Student: An arginine sits between an isoleucine and a phenylalanine in a helix at this site on NrdR, the bacterial transcriptional repressor. Here are the sequences.

Target: MQCPNCGKTDSKVIDSRSIQDSSSIRRRRICSACNFRYTTYEYIVKYPIMVIKKNGDREEYDRKKIEQSFRIACNKRPIAEVIIQESIAIIEDTILDSSKMEIASEQIGEMIMRELKKIDNIAYIRFASVYREFKDIGEFQAHIRDLNNL

Starting minibinder, 66 residues: NKKKKIKKRVKKIKKIILKVVFKYLKRPRKKGKGNPKKQKKVKKILQELLDSILSGDLEELIEFLL

The two are predicted to dock like this:
Amino acid sequence: MQCPNCGKTDSKVIDSRSIQDSSSIRRRRICSACNFRYTTYEYIVKYPIMVIKKNGDREEYDRKKIEQSFRIACNKRPIAEVIIQESIAIIEDTILDSSKMEIASEQIGEMIMRELKKIDNIAYIRFASVYREFKDIGEFQAHIRDLNNL
Amino acid sequence: NKKKKIKKRVKKIKKIILKVVFKYLKRPRKKGKGNPKKQKKVKKILQELLDSILSGDLEELIEFLL
Repeated sequence: MQCPNCGKTDSKVIDSRSIQDSSSIRRRRICSACNFRYTTYEYIVKYPIMVIKKNGDREEYDRKKIEQSFRIACNKRPIAEVIIQESIAIIEDTILDSSKMEIASEQIGEMIMRELKKIDNIAYIRFASVYREFKDIGEFQAHIRDLNNL
Repeated sequence: NKKKKIKKRVKKIKKIILKVVFKYLKRPRKKGKGNPKKQKKVKKILQELLDSILSGDLEELIEFLL
């Protein structure tokens, strides 16, 4: 840390305080060479997780997009909001725990489908029909047969 | 062009779903030996899916996801 007065790197921390609910630290420092007093801030840098879309475009991961996917898929369905929020939390925890800085949108879509299948058959089929782009009637019938085995 | 692709995809998905739903709702299997409780559950699911298609919810989902 260069002293802003003399440019030397030898300094002593004389006070530290947590601020912003412990997300930042304010430190008061004194230069050992010239006794100049100055203040530094330390804060956590979070690297954004990038979502790679099917067309190759990149965008920042945004929980609100997962929330909106659930709201549209579950529209007019008798599903408690707490169930939706628990499912979103499971997906978000999986993404954040991966230690990867990038994730394919296809992986997120599969996570959403997995959670919707537990919650509601209609919401699941709505999302799956769009996400998988059913190629023929046989593929759609296979999904209907899977629901029968519940 | 994006809107045009979305509308074309919506029409394709609706056509596939409707074809399957009407097949199951209009023509019960002639063998008639399926589990009655399972058949009722499947018919209910298919009816709810048909209602969802008519409400336009699928269009909104496609626009958001694409």

Tutor: That is the target's R126, which offers both a positive charge and a long stem to pack against. Every structure and every change in binding we discuss is computed, with nothing measured at the bench. The start has no reliable predicted pose, and each trial is compared with the incumbent, the best design so far.

Student: What do K8M, K11R and I16M do in the binder's first helix?

Tutor: They are predicted to be tolerated, without gain, so the start stays. M16 lies against the target's F134, D136 and F140, a reasonable setting for a flexible nonpolar chain. M8 and R11 find no lasting partner.

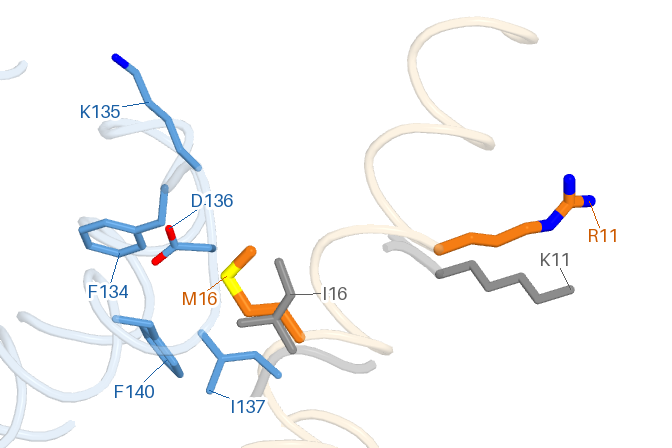
I16M and K11R with target F134, D136, I137 and F140; old side chains are gray, new ones orange and target residues blue. Dashes in these pictures mark polar contacts in a single prediction; the text counts only contacts that most of the models share.

Student: And R9Y, L61T and F64M?

Tutor: The prediction is again neutral, and none is kept. Y9 hydrogen bonds to the backbone of target S129 and rests on E133. In the binder's third helix, T61 and M64 meet target I72, and T61 also meets R126. Contacts alone need not mean improvement.

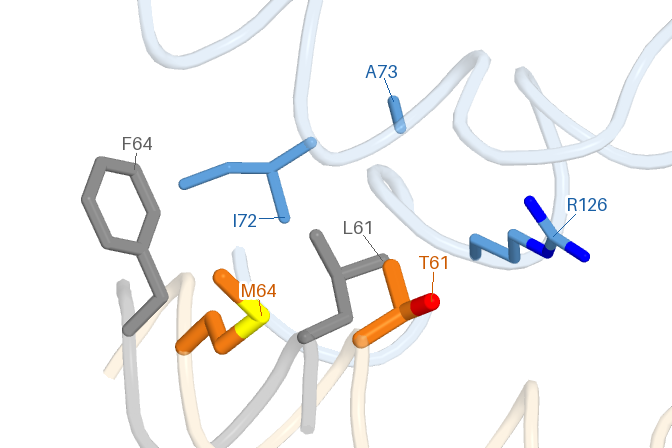
L61T and F64M near target I72, A73 and R126, with the old binder overlaid on the new pose.

Student: What about V20I, E48Q, D57E and L61E?

Tutor: That set is predicted to be damaging. Neither it nor the start settles into a trustworthy pose, so contacts cannot explain why.

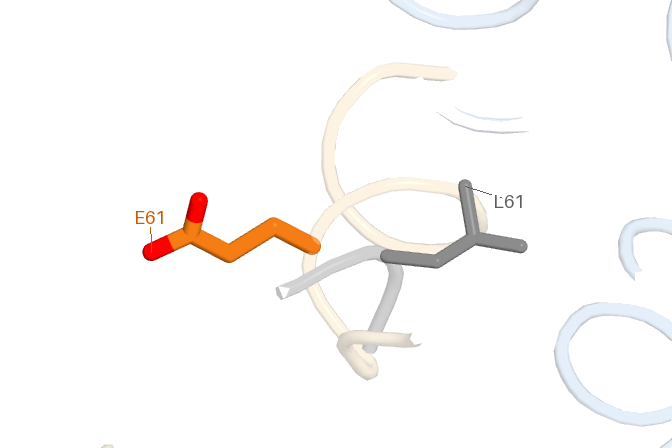
L61E, with the old binder overlaid on the new pose and no target residue near enough to draw.

Student: Suppose we take I13Y, K19Y, D57N and I62L?

Tutor: Those are also predicted to be damaging. The placement remains uncertain, so I cannot single out a cause. The start is still the incumbent.

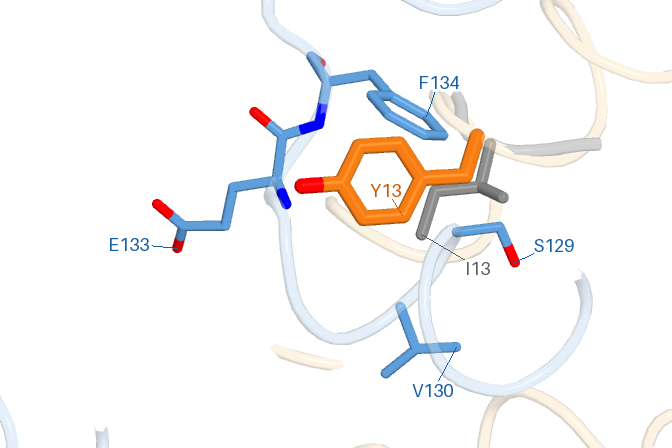
I13Y with target S129, V130, E133 and F134.

Student: How do K38R, E60D and F64Y fare?

Tutor: They are predicted to be tolerated, but earn no place. D60 rests on target I72, Y64 covers K65, Q68 and I72, and R38 only grazes the target's C-terminus.

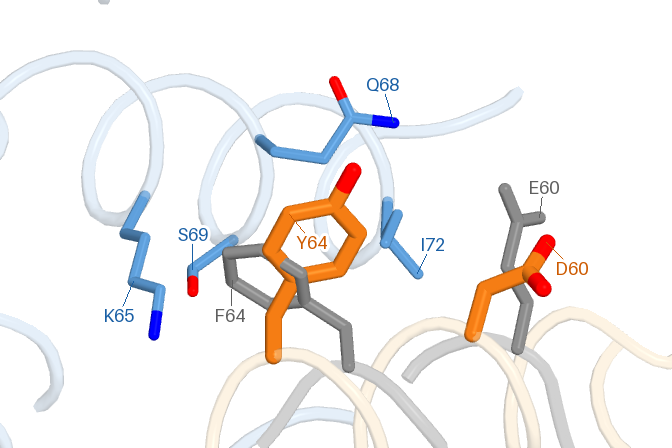
F64Y and E60D with target K65, Q68, S69 and I72.

Student: What happens with K12R, I16M, K41Y and V42I?

Tutor: This combination is predicted to be advantageous and becomes the incumbent. Where there was no dependable pose, R12 now forms a salt bridge with target E133, and M16 packs against F134 and F140. From the second helix, Y41 hydrogen bonds to target N121 and N149, while I42 meets I144. Charge pairing and nonpolar packing may together fix the orientation. I16M brought no gain in its earlier company, so it cannot simply take the credit.

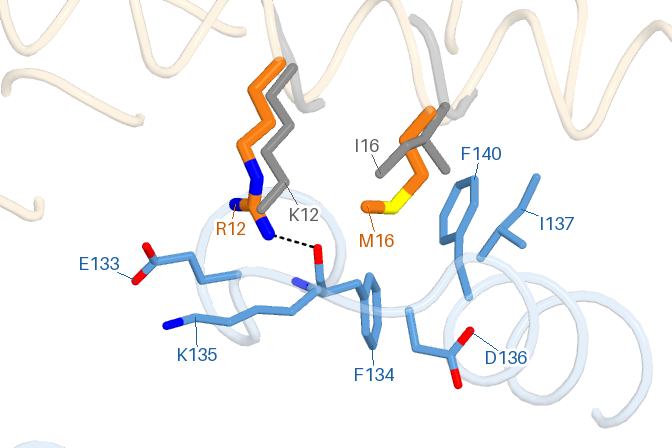
I16M and K12R with target E133, F134, D136 and F140.

Student: From there, I13L, V20A, K43L and F64I?

Tutor: The predicted effect is strongly advantageous, and all are carried forward. L13 packs on target S129, which I13 only brushed. A20 keeps Q141 but gives up I137 and F140, and I64 keeps K65 and Q68 but gives up S69 and I72. L43, like the lysine before it, has no regular partner. Elsewhere, binder E48 gains a salt bridge to R126, K23 a hydrogen bond to Q141, and I42 contact with R145. Perhaps smaller side chains let the helices seat better.

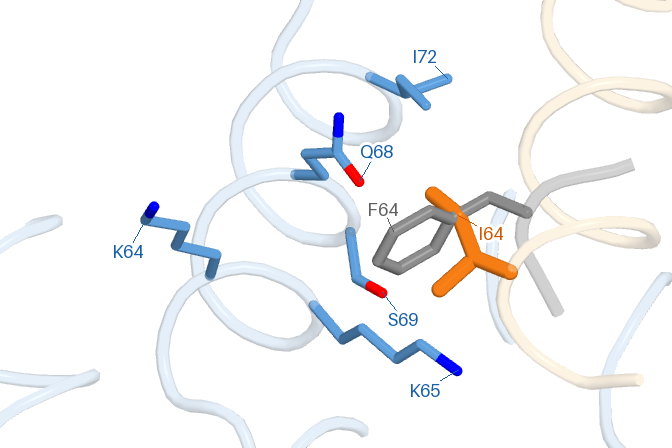
Binder change F64I with the target's K65, Q68, S69 and I72.

Student: Next, L13Y, L49I and S52E?

Tutor: These are predicted to be severely damaging. The incumbent has L13 on target S129, L49 on I125, R126 and F140, and S52 hydrogen bonded to R126. The variant loses any reliable pose. Tyrosine may be too bulky at 13, or isoleucine the wrong shape at 49, but this trial cannot separate the changes.

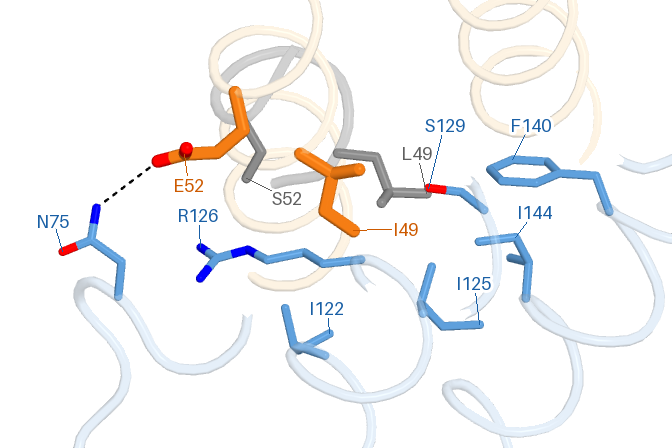
L49I and S52E with target I125, R126, S129 and F140.

Student: What follows from R9N, Y41S and I42V?

Tutor: A heavily damaging result is predicted. Binder R9 forms a salt bridge with target E133 and a hydrogen bond to the V130 backbone, and the short, neutral N9 keeps neither. S41 bonds to N148 in place of N121, and V42 holds I144 but loses R145. Shortening these side chains probably costs reach.

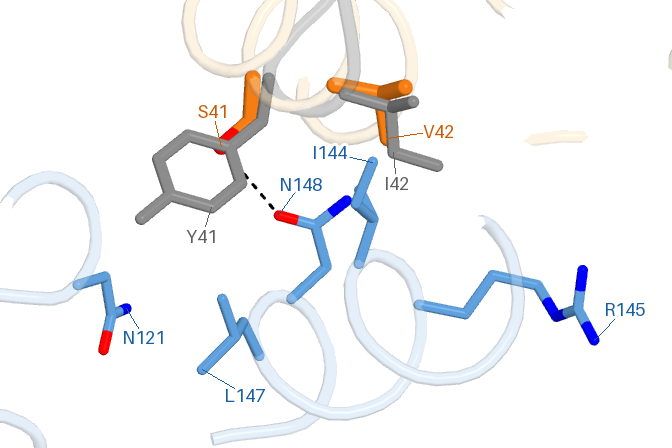
I42V and Y41S with target N121, I144, R145 and N148.

Student: And M16Y, K23N, K38Y and L61T?

Tutor: They too are predicted to be very damaging. Y16 keeps the methionine's contacts and adds a hydrogen bond to the backbone of target K135, and Y38 packs on N148. But N23 loses the bond to Q141, and T61 retains F127 and V130 while losing S69 and I72. A small polar residue may fill that largely nonpolar patch poorly. L61T appeared in a tolerated set earlier, but then there was no firm pose to lose.

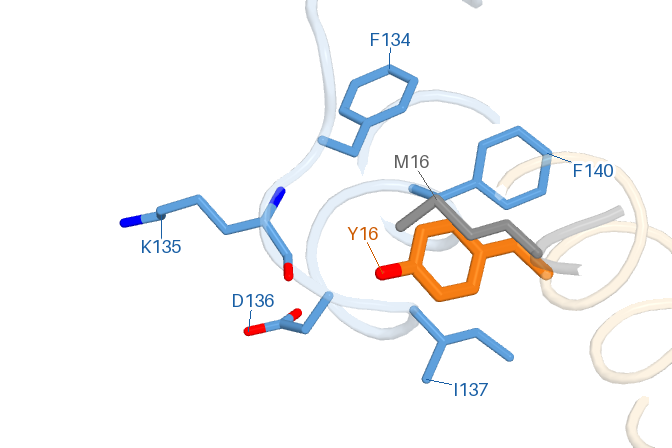
M16Y with target F134, K135, D136, I137 and F140.

Student: How about V10M, I62L and L66M?

Tutor: The trio is predicted to be advantageous and joins the incumbent. M10 just reaches target V130, where V10 had no stable contact. L62 packs on V130 as isoleucine did, and M66 skims K53 as leucine did. Such small differences do not explain the gain.

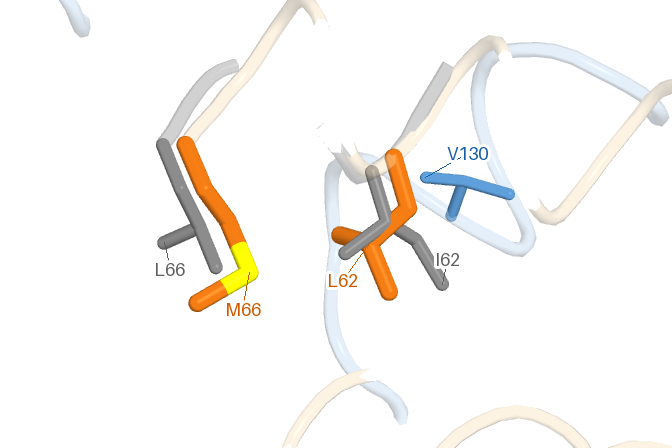
I62L and L66M with target V130.

Student: What do you make of R9Q, Y41F and L58I?

Tutor: In the prediction they are damaging. Q9 scarcely touches target E133, losing the arginine's salt bridge and backbone bond. F41 packs on L147 and N148 but lacks the hydroxyl to bond with N121. I58 keeps V130 and loses R126. As with R9N and Y41S, the lost polar links are plausible causes.

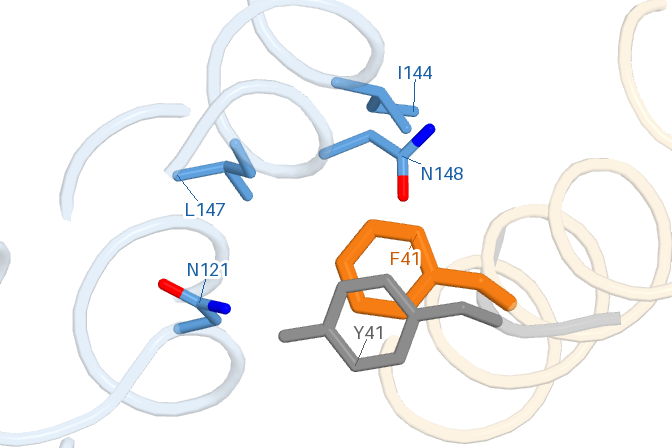
Y41F with target N121, I144, L147 and N148.

Student: Then I17T, Y41L, S52N and E60V?

Tutor: That group is predicted to be damaging as well. T17 has only a faint hold on target F140, where isoleucine packed. L41 leaves N121 and N148 for L150. N52 rests on R126 without the serine's hydrogen bond, and V60 keeps I72. Weaker cover of the phenylalanine and the missing tyrosine could both matter.

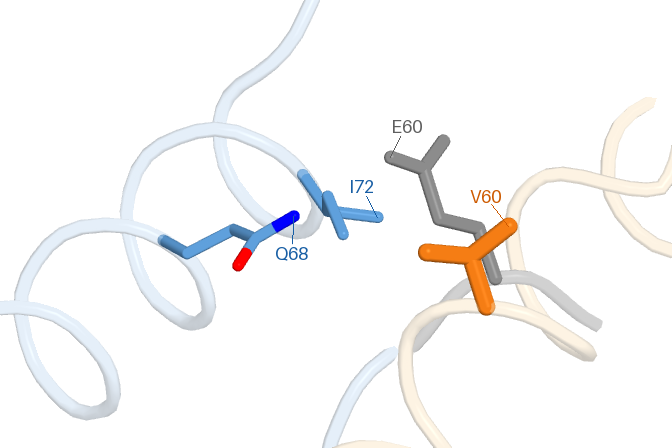
E60V with target Q68 and I72.

Student: What comes of K19L, Y41H and L49W?

Tutor: They are predicted to be sharply damaging. L19 keeps target I137, while H41 loses the bond to N121. W49 retains the leucine's partners, adds I144 and hydrogen bonds to S129. Yet binder R9 loses its bond to the V130 backbone, and M16 loses F134. The large ring may displace the first helix, so more contact at one position need not improve the whole.

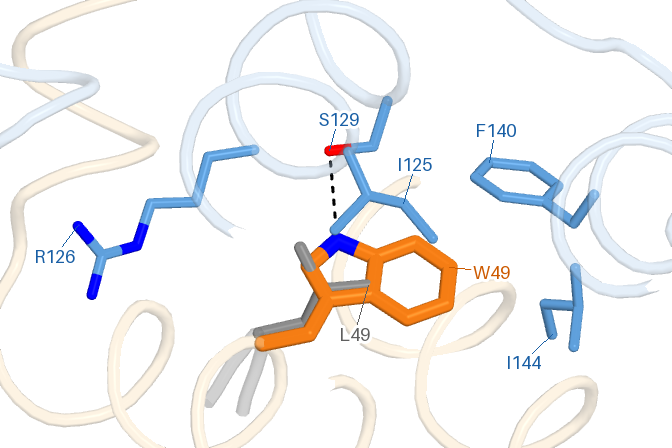
L49W with target I125, R126, S129, F140 and I144.

Student: And E48D, S52N and D57R?

Tutor: The prediction is advantageous, giving a new incumbent. D48 keeps the salt bridge to target R126 but drops I122. N52 again trades a hydrogen bond for packing on R126. R57 keeps the bond to N75 and packs there instead of on I72. Binder Y24 and E60 gain hydrogen bonds to Q141 and Q68, while R12 loses its bonds to the target backbone. The gain may come from this wider adjustment. S52N has now appeared in both damaging and advantageous sets, so its own effect is unclear.

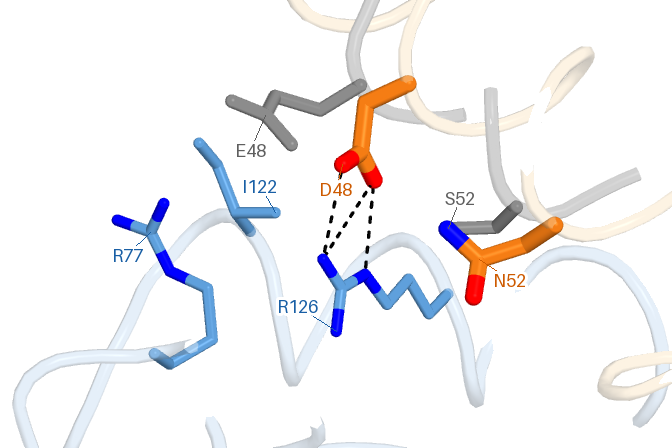
E48D and S52N with target R77, I122 and R126.

Student: What about M16G, I45M and L65E?

Tutor: These are predicted to be profoundly damaging. Glycine has no side chain to replace the packing of M16 on target F134, D136 and I137. M45 keeps I125 but swaps I144 for I122 and L147. E65 makes backbone hydrogen bonds to target K53 and K65, yet abandons F127 and Y131. Uncovering aromatic surface at both places is a likely cost.

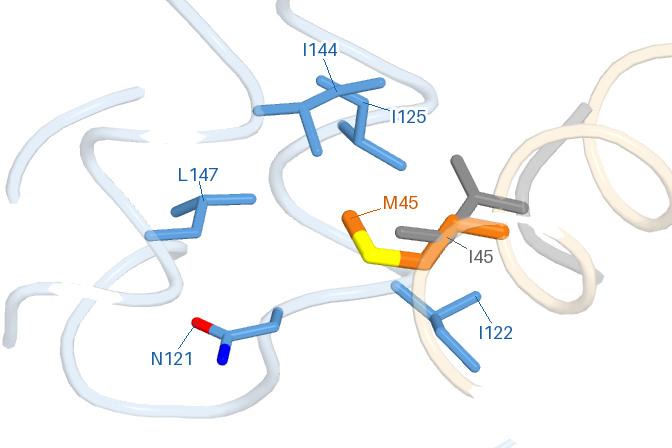
I45M with target I122, I125, I144 and L147.

Student: And I17L, E63S and L65I?

Tutor: They are predicted to be tolerated, and the incumbent stands. L17 still packs on target F140, and I65 still covers F127 and Y131, adding a backbone bond to K53. Position 63 has no steady partner either way, and binder Y24 loses its bond to Q141. Unlike threonine at 17 or glutamate at 65, these replacements preserve nonpolar packing, which may be why they pass.

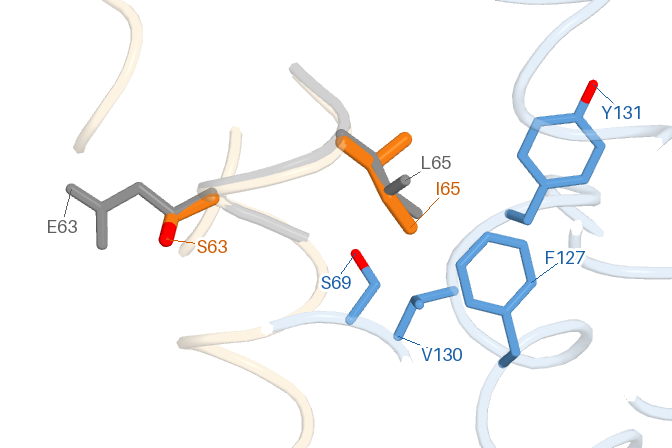
L65I and E63S with target S69, F127, V130 and Y131.

Student: Which design is best overall?

Tutor: The one completed by E48D, S52N and D57R. It also carries K12R, I16M, K41Y and V42I, then I13L, V20A, K43L and F64I, then V10M, I62L and L66M. It is predicted to bind far better than the start, with a confidently modelled interface.

Final sequence: NKKKKIKKRMKRLKKMILKAVFKYLKRPRKKGKGNPKKQKYILKILQDLLDNILSGRLEELLEILM

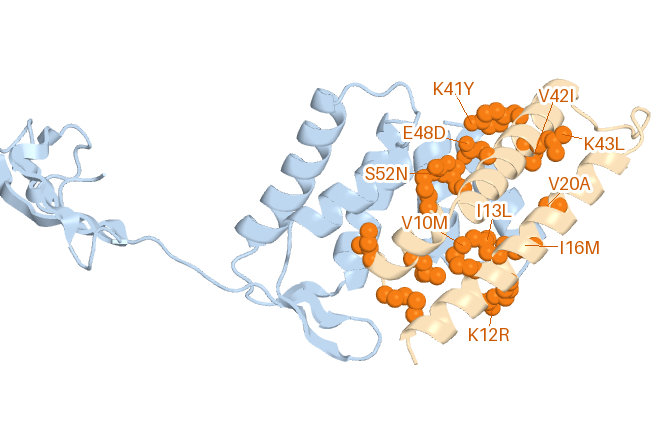
The whole final complex, with the target pale blue, the binder pale orange and side chains that differ from the start as orange spheres.

Student: So what does this target want from a binder?

Tutor: The predictions favor medium-sized nonpolar side chains over its hydrophobic surface. Binder M16 covers target F134 and I137; I17, L46 and L49 meet F140; I45 meets I125 and I144; L61 spans I72, F127 and V130; and L65 covers F127 and Y131. Leucine or isoleucine appears to serve at 17 and 65.

Around that core, they favor arginines at binder 9 and 12 for target E133, an acid at 48 for R126, and tyrosine at 41 for N121. Every replacement of that tyrosine lost the bond and came in a damaging set.

They disfavor large aromatics at 13 and 49, neutral replacements for R9, glycine at 16, and polar residues at 17, 61 and 65. Because the changes came in groups, each preference is an inference.